Mutating a nanobody against lumazine-binding protein

The target is lumazine-binding protein from Alphaproteobacteria: MTTSEHIAALTALVETYVMAMTRGDRPALERIFFGKASEVGHYEGELLWNSRDAFIAMCEDAADAETDPFWAISSVSVQGDIAMLHVENDWAGMRFDDFLTVLLHEGSWRIVSKVYRIR

The starting nanobody, numbered sequentially along its chain, is: EVQVVESGGGLVQPGGSLRLSCAASGFSLGSPSVMLGWYRQAPGNQHERVAIILWTGYTIYPDSVKGRFTISRDNAKNTGYLQMNSLKSEDTAVYYCATAILVDGDPADKYWGQGTQVTVSS

Computed backbone of the complex, before any changes:
Amino acid sequence: MTTSEHIAALTALVETYVMAMTRGDRPALERIFFGKASEVGHYEGELLWNSRDAFIAMCEDAADAETDPFWAISSVSVQGDIAMLHVENDWAGMRFDDFLTVLLHEGSWRIVSKVYRIR
Amino acid sequence: EVQVVESGGGLVQPGGSLRLSCAASGFSLGSPSVMLGWYRQAPGNQHERVAIILWTGYTIYPDSVKGRFTISRDNAKNTGYLQMNSLKSEDTAVYYCATAILVDGDPADKYWGQGTQVTVSS
Repeated sequence: MTTSEHIAALTALVETYVMAMTRGDRPALERIFFGKASEVGHYEGELLWNSRDAFIAMCEDAADAETDPFWAISSVSVQGDIAMLHVENDWAGMRFDDFLTVLLHEGSWRIVSKVYRIR
Repeated sequence: EVQVVESGGGLVQPGGSLRLSCAASGFSLGSPSVMLGWYRQAPGNQHERVAIILWTGYTIYPDSVKGRFTISRDNAKNTGYLQMNSLKSEDTAVYYCATAILVDGDPADKYWGQGTQVTVSS
């Protein structure tokens, strides 16, 4: 794949990520996150550290069929089969900065970790 | 021990209102990653989610109850509420509150109350 093709695929990954997170779409989230992925950040000074499955369960519990979430990609860095994404998005009434670390594996980009902050 | 206990169910006419309470113990409803939800189950059906409140105060409703039901909580009393207005016969069900608590990356476990019956009938 060219760098341009990787950027397009990573953009599609981000769109899937934001929509699946908002809709509580477990099959989509399971497809784009590695099983051992983590979601990590702070809320009001407290460290929150979730497994993929804990994160997905939270998304399912908070599933919202109607909200059209804001999102934007602030930066993308691609090096061979690894990438780092800075995504801004809205979830559950809050604005997030996400750093997504992703790996190309078996022809698909998948999220290894999400580290976030709430604005 | 984590517990939630519902109260406030009863018989009400169509168009009427009820307020359900969910008393929590063994944890704080305002703690990070805590979610409180209201679910209902009619005989022979699966649980239907009717309201969620996140620890941030953010709320989510399905279309079937949006505009009629309001979830809230009072952190000082460690109690959640479901205000149900404009009740319809199809709202008849056992109503459960449930809490999802995430600790150190464990998958969310739900802790369910025993339920309170709501019957909407003329």

All structures and binding changes here are computed predictions rather than measurements.

Problem 1. What is the predicted effect of the binder mutation S33R on binding?

Solution. Negative. Ser33 in CDR1 only grazes the target's Leu48, and with arginine the binder has no reliable placement. The larger side chain may be hard to accommodate in this design, but no contacts establish that. The starting design stays.

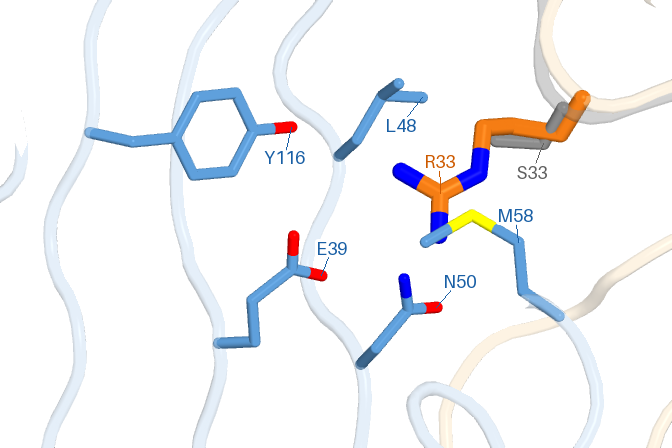
S33R is shown with the old side chain in gray, the new one in orange, and target residues including Leu48, Asn50 and Met58 in blue. Here and below, any dashes link polar atoms that lie close in one sampled model; the text follows the consensus of the predictions, so the two can differ.

Problem 2. Do T56G and I60K together make this a weaker binder?

Solution. Yes, it is predicted to be weaker. In CDR2, Thr56 rests against the target's Tyr43 and Met94, and Ile60 against its Ala62 and Asp64. The variant cannot be placed with confidence. Removing one side chain or charging the other could spoil that packing, and neither mutation is kept.

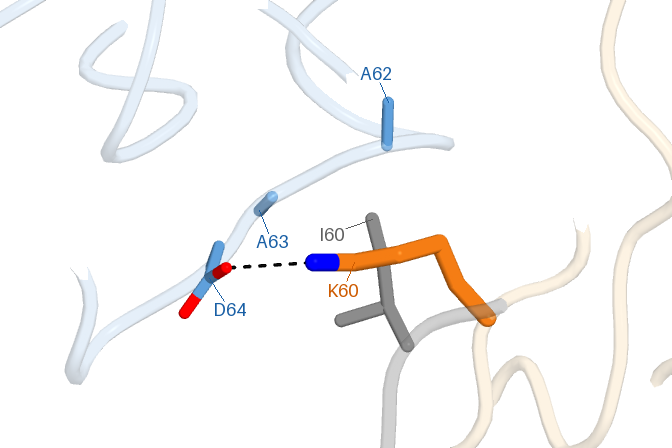
I60K is shown beside target residues Ala62, Ala63 and Asp64.

Problem 3. How does D106E affect affinity for the target?

Solution. Predicted affinity decreases. Asp106 in CDR3 just brushes the target's Ala54. Glutamate keeps the charge and adds only a methylene group, yet the binding arrangement becomes uncertain. So faint a contact does not explain the loss, and Asp106 stays.

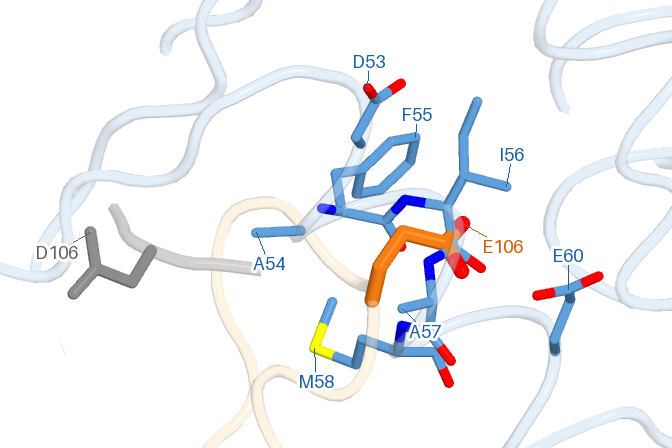
D106E is laid onto the earlier design's pose near target residues Asp53, Ala54 and Ala57.

Problem 4. What do L54I and W55F together do to binding?

Solution. Negative, by prediction. In CDR2, Leu54 meets the target's Trp91, while Trp55 lies against its Tyr43 and Met58. With a shifted branch point and a smaller ring, no dependable complex emerges. The two effects cannot be separated here, and the pair is dropped.

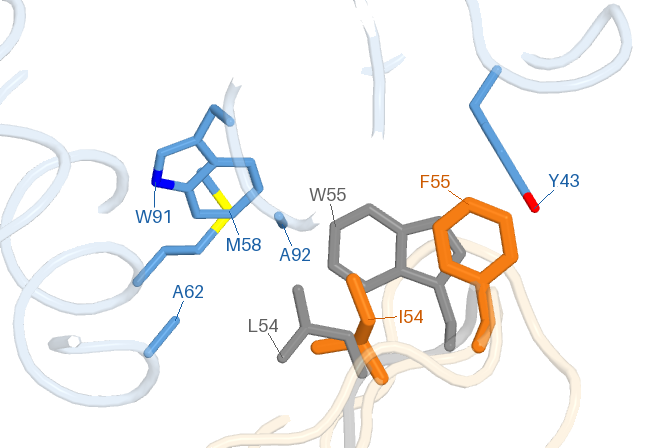
L54I and W55F are overlaid on the earlier pose with target residues Tyr43, Met58 and Trp91.

Problem 5. Might G105F make the nanobody a weaker binder?

Solution. Yes, a weaker binder is expected. The backbone of Gly105 in CDR3 hydrogen-bonds to the target's Trp49 backbone and to its Ser51. Phenylalanine leaves the binder's position unresolved, perhaps because such a close approach needs glycine's smallness and flexibility. Gly105 stays.

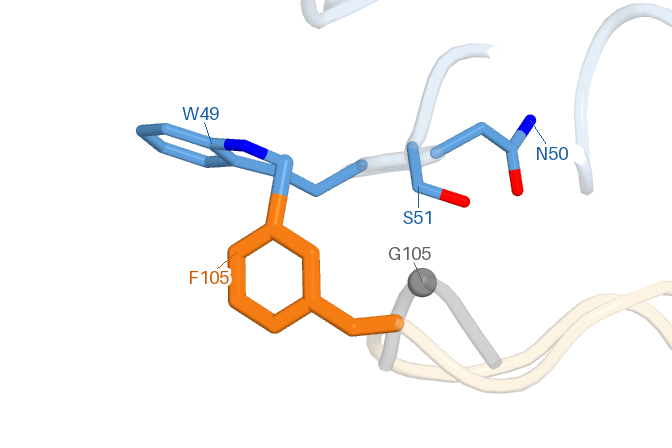
G105F is shown with target residues Trp49, Asn50 and Ser51.

Problem 6. What happens to affinity with W55L?

Solution. Computed affinity decreases. The binder's Trp55 spans the target's Tyr43 and Met58, whereas the leucine variant has no trustworthy fit. Being hydrophobic is apparently not enough here. The starting sequence remains the best design so far.

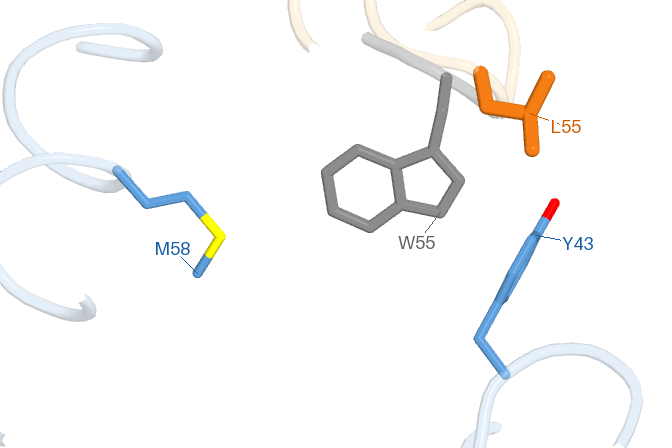
W55L is superimposed on the earlier pose beside target residues Tyr43 and Met58.

Problem 7. What is the effect of M35L with A100L on binding, in brief?

Solution. Strongly positive, as modelled. The binder's Leu35 keeps methionine's contacts with the target's Met58 and Asp61. In CDR3, Ala100 hardly reaches that aspartate, but Leu100 settles against Ala57, Met58 and Asp61 on the target's helix. The binder's Leu102 also gains contact with the target's Ala54. Fuller coverage of the helix plausibly helps, though neither mutation can be credited alone. Both carry forward.

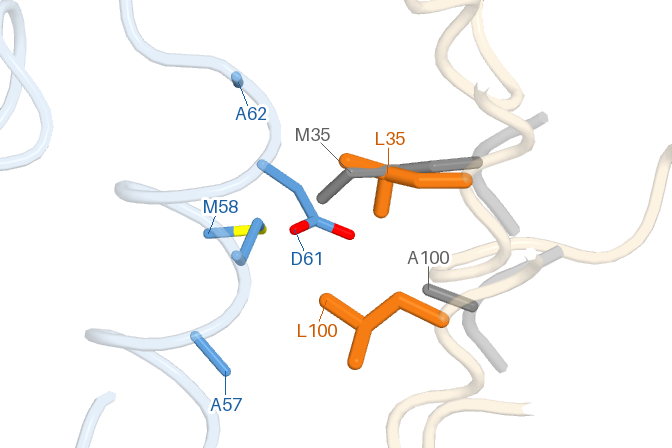
M35L and A100L are shown with target residues Ala57, Met58, Asp61 and Ala62.

Problem 8. Does S33R, made on this new background, weaken the binder?

Solution. Not weaker; predicted to be stronger, in fact. Where Ser33 skims the target's Leu48, Arg33 lies against it, forms a salt bridge with the target's Glu46 and hydrogen-bonds to its Leu47 backbone. The binder's Asp104 also gains a hydrogen bond to the target's Trp49 backbone, and the binder's Asp106 backbone gains one to the target's Ser51. The contrast with the first trial suggests that the added leucines seat the binder well enough for arginine to be useful. S33R is kept.

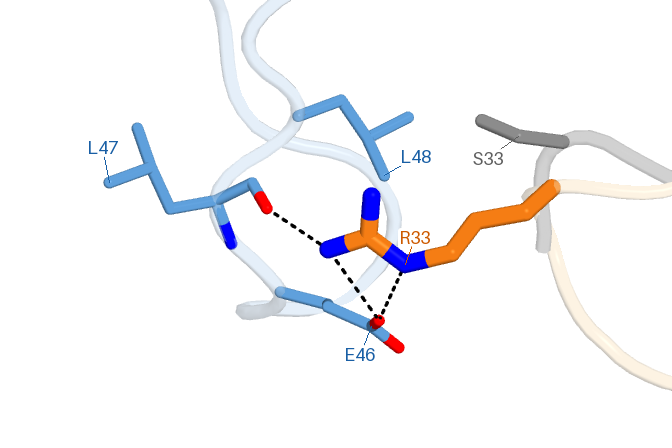
S33R is shown with target residues Glu46, Leu47 and Leu48.

Problem 9. How would you evaluate the effect of V103R on affinity?

Solution. Predicted affinity increases. Valine and arginine at this CDR3 position both make only glancing contact with the target's Trp49, and the binder's Pro32 loses contact with the target's Leu48. The contacts do not explain the gain. V103R joins the best design so far.

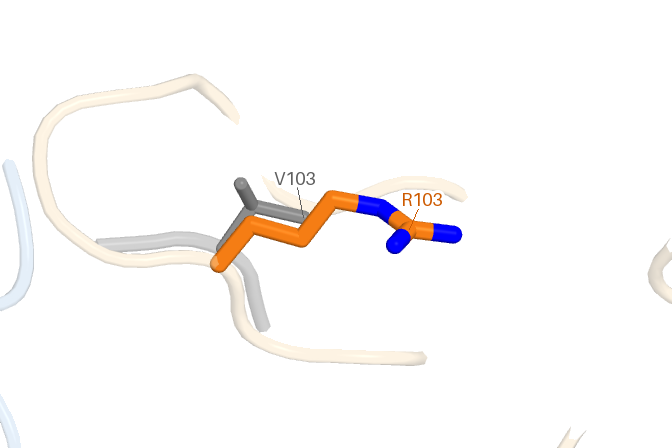
V103R is shown with no target residue near enough to be drawn.

Problem 10. What is the effect of W55F alone on binding?

Solution. Neutral, in the prediction. The binder's Trp55 now leans on just the target's Tyr43. Phenylalanine preserves that contact and adds the target's Glu44, so tryptophan's larger ring seems dispensable in this design. With no clear gain, the mutation is not kept.

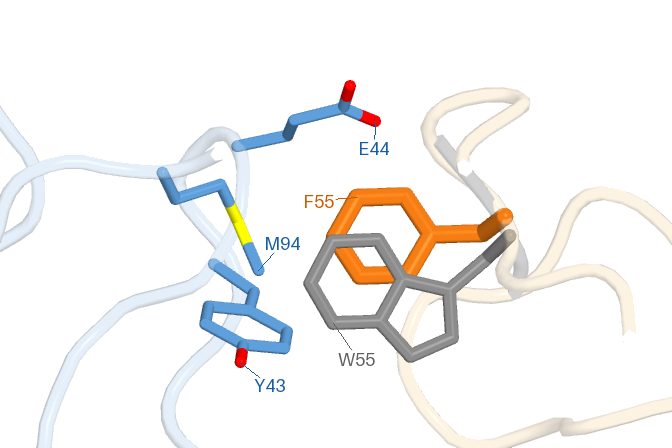
W55F is shown with target residues Tyr43, Glu44 and Met94.

Problem 11. Would L54F together with A108S make a weaker binder?

Solution. Yes, a far weaker one is predicted. The binder's Phe54 retains leucine's contact with the target's Trp91 and adds its Ala62 and Ala92, while Ser108 in CDR3 loses alanine's hold on the target's Ala54. Elsewhere, binder residues Pro32, Leu35 and Ile52 part from the target's Tyr43, Met58 and Asp61, respectively, though binder residues Arg33 and Asp63 gain its Tyr43 and Glu66. The bulkier ring may shift the interface, or serine may sacrifice useful nonpolar contact. Both are dropped.

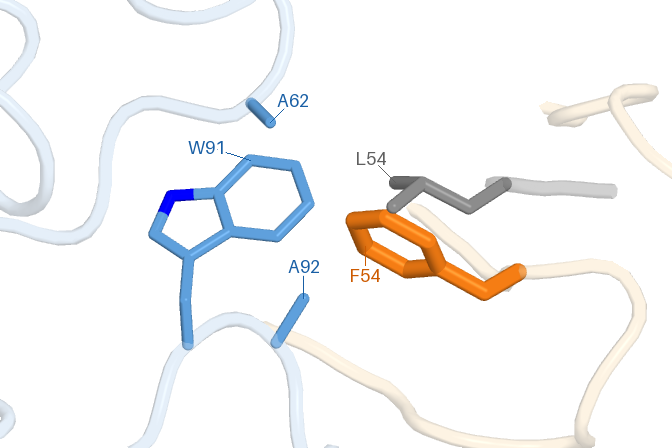
L54F is shown with target residues Ala62, Trp91 and Ala92.

Problem 12. How does affinity respond to W55F with Y58P?

Solution. Modelled affinity decreases sharply. Tyr58 in CDR2 covers the target's loop at Ala92 and Gly93, whereas Pro58 touches its Met94 instead. The binder's Phe55 keeps the target's Tyr43 and adds Met58. A new hydrogen bond from binder Thr56 to target Glu44, and contact between binder Ile60 and target Ala92, do not compensate. Since W55F alone is neutral, Y58P is the likely cause. Neither is kept.

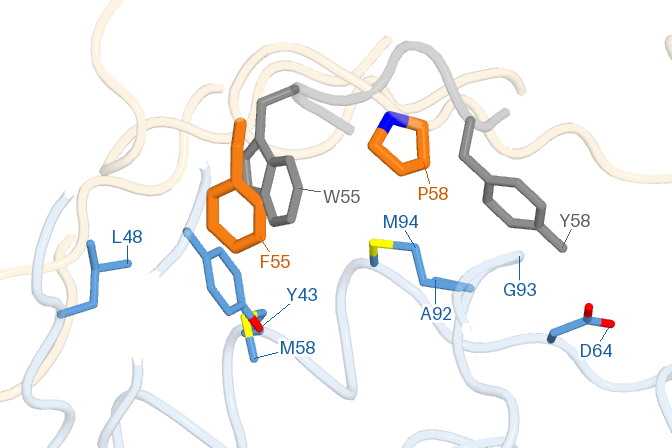
W55F and Y58P are shown with target residues including Tyr43, Met58, Ala92, Gly93 and Met94.

Problem 13. What is the effect of W55P on binding?

Solution. Positive, as computed. Proline keeps tryptophan's contact with the target's Tyr43, and the binder's Pro32 and Thr56 both come to rest on the target's Glu44. Because phenylalanine is neutral and leucine hurts the starting design, the benefit may lie in how proline shapes the loop more than in its size. W55P carries forward.

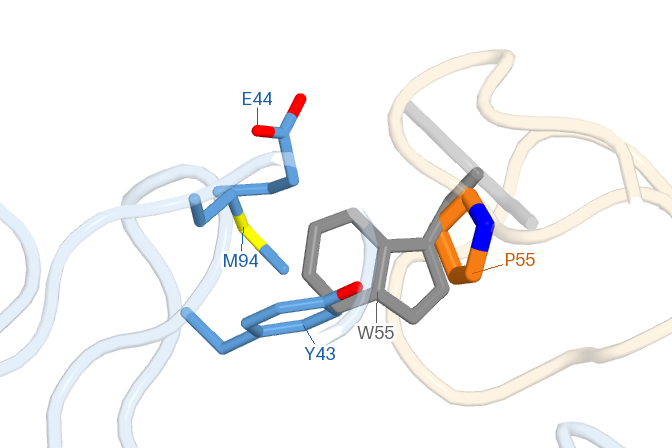
W55P is shown with target residues Tyr43, Glu44 and Met94.

Problem 14. Could you say whether L102G weakens the binder?

Solution. Yes, it is expected to be much weaker. Leu102 in CDR3 nestles against Ala54 and Met58 on the target's helix, and the glycine variant yields no convincing complex. Lost hydrophobic packing and a looser loop are plausible reasons. Leu102 stays.

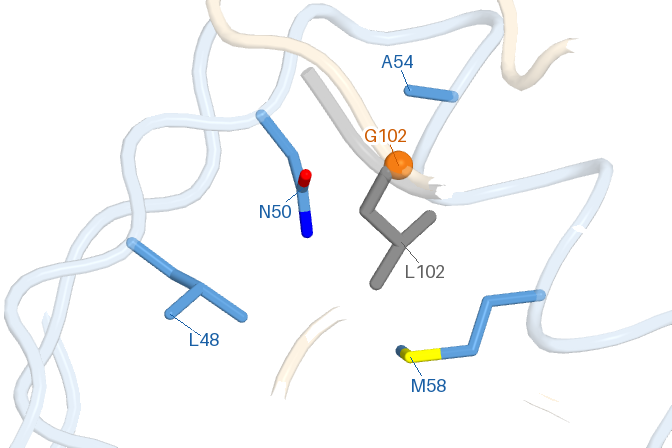
L102G is laid onto the earlier pose with target residues Leu48, Asn50, Ala54 and Met58.

Problem 15. What does K110N do to affinity?

Solution. Predicted affinity falls steeply. Lys110 in CDR3 forms a salt bridge with the target's Asp61, while the shorter, uncharged asparagine makes no lasting contact. The binder's Arg33 gains packing against the target's Glu46, but this apparently cannot replace the charge pair. Lys110 stays.

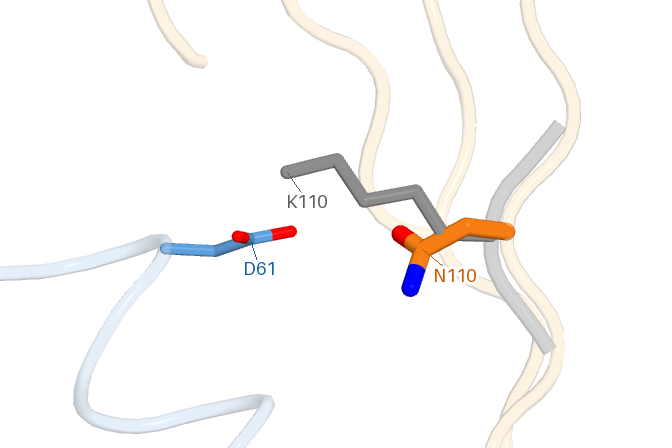
K110N is shown with the target's Asp61.

Problem 16. Briefly, what is the effect of I60V with K110G on binding?

Solution. Strongly negative, by prediction. The binder's Ile60 touches the target's Ala62, and Lys110 pairs with the target's Asp61. With both shortened, the binder cannot be reliably positioned. The previous trial points to the missing lysine, although valine may contribute. Both mutations are discarded.

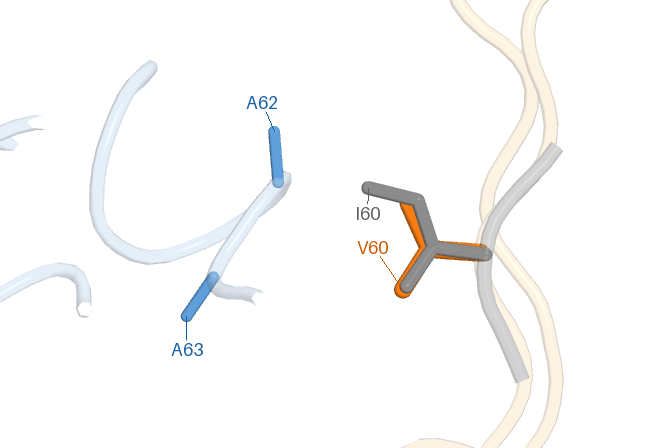
I60V is shown with target residues Ala62 and Ala63.

Problem 17. Is the nanobody a weaker binder with I52H?

Solution. Yes, weaker as modelled. Ile52 in CDR2 sits against the target's Asp61, and histidine keeps that contact while adding a hydrogen bond to its backbone. Meanwhile, the binder's framework Arg49 trades a hydrogen bond to the target's Ala63 backbone for one to its Glu60 backbone. Burying a polar ring may cost more than the new bond returns. Ile52 stays.

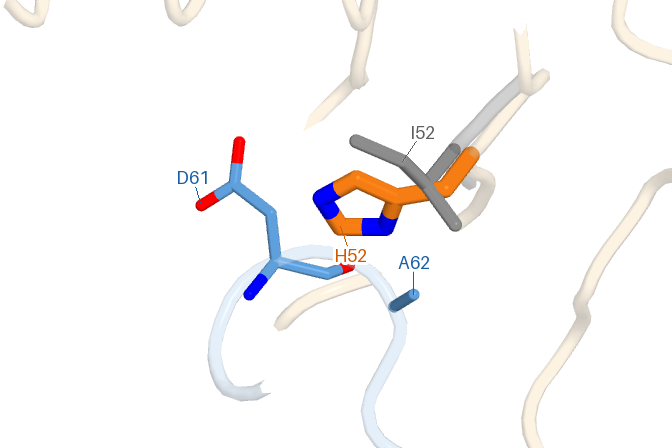
I52H is shown with target residues Asp61 and Ala62.

Problem 18. How does Y58R affect affinity for the target?

Solution. Computed affinity decreases greatly. Like tyrosine, arginine lies along the target's Ala92 and Gly93, and it adds a hydrogen bond to the Ala92 backbone. However, the binder's Leu54 loses the target's Trp91. Together with the Y58P trial, this suggests that a flat aromatic ring suits this loop. Tyr58 stays.

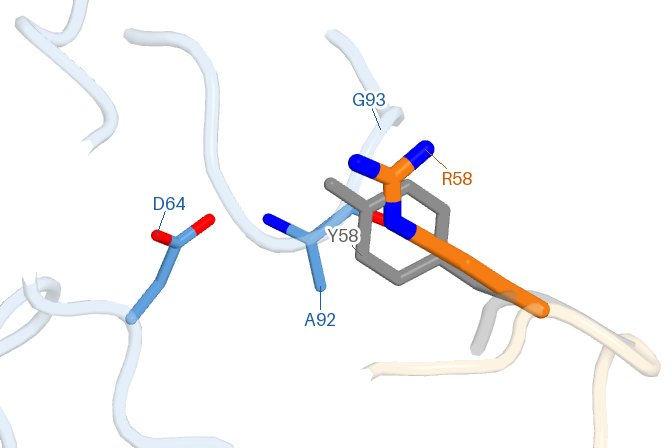
Y58R is shown with target residues Asp64, Ala92 and Gly93.

The best design overall combines S33R, M35L, W55P, A100L and V103R. Its interface is modelled with confidence, and it is predicted to bind far better than the start. Its sequence is: EVQVVESGGGLVQPGGSLRLSCAASGFSLGSPRVLLGWYRQAPGNQHERVAIILPTGYTIYPDSVKGRFTISRDNAKNTGYLQMNSLKSEDTAVYYCATLILRDGDPADKYWGQGTQVTVSS

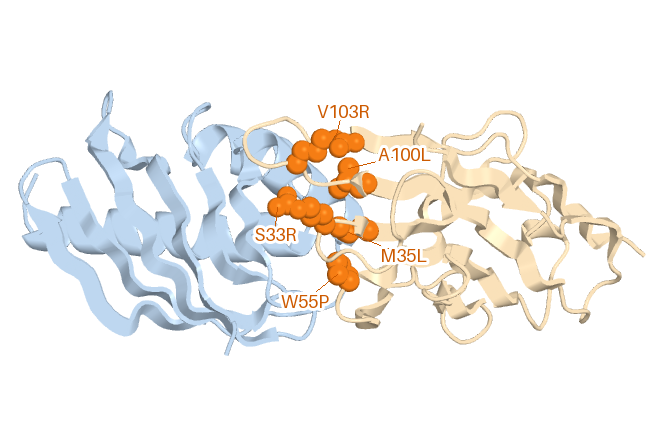
The whole final complex shows the target in pale blue, the binder in pale orange, and side chains that differ from the start as orange spheres.

The predictions favor a binder that covers the target's helix around Ala54, Ala57 and Met58 with nonpolar side chains, here Leu35, Leu100, Leu102 and Ala108. They also favor positive partners for the target's acids: Lys110 for its Asp61 and, once Leu35 and Leu100 are present, Arg33 for its Glu46. Along the target's strand at Trp49 and Ser51, the binder's Asp104, Gly105 and Asp106 supply hydrogen bonds. The binder's Arg103 is preferred to valine for no evident reason.

In CDR2, the predictions favor aliphatic Ile52 and Leu54 against the target's Asp61 and Trp91, Pro55 beside its Tyr43, and aromatic Tyr58 over its Ala92 and Gly93. They argue against adding bulk at the binder's Gly105, lengthening Asp106, stripping Leu102, neutralizing Lys110, or trading Ile52 or Tyr58 for an extra hydrogen bond.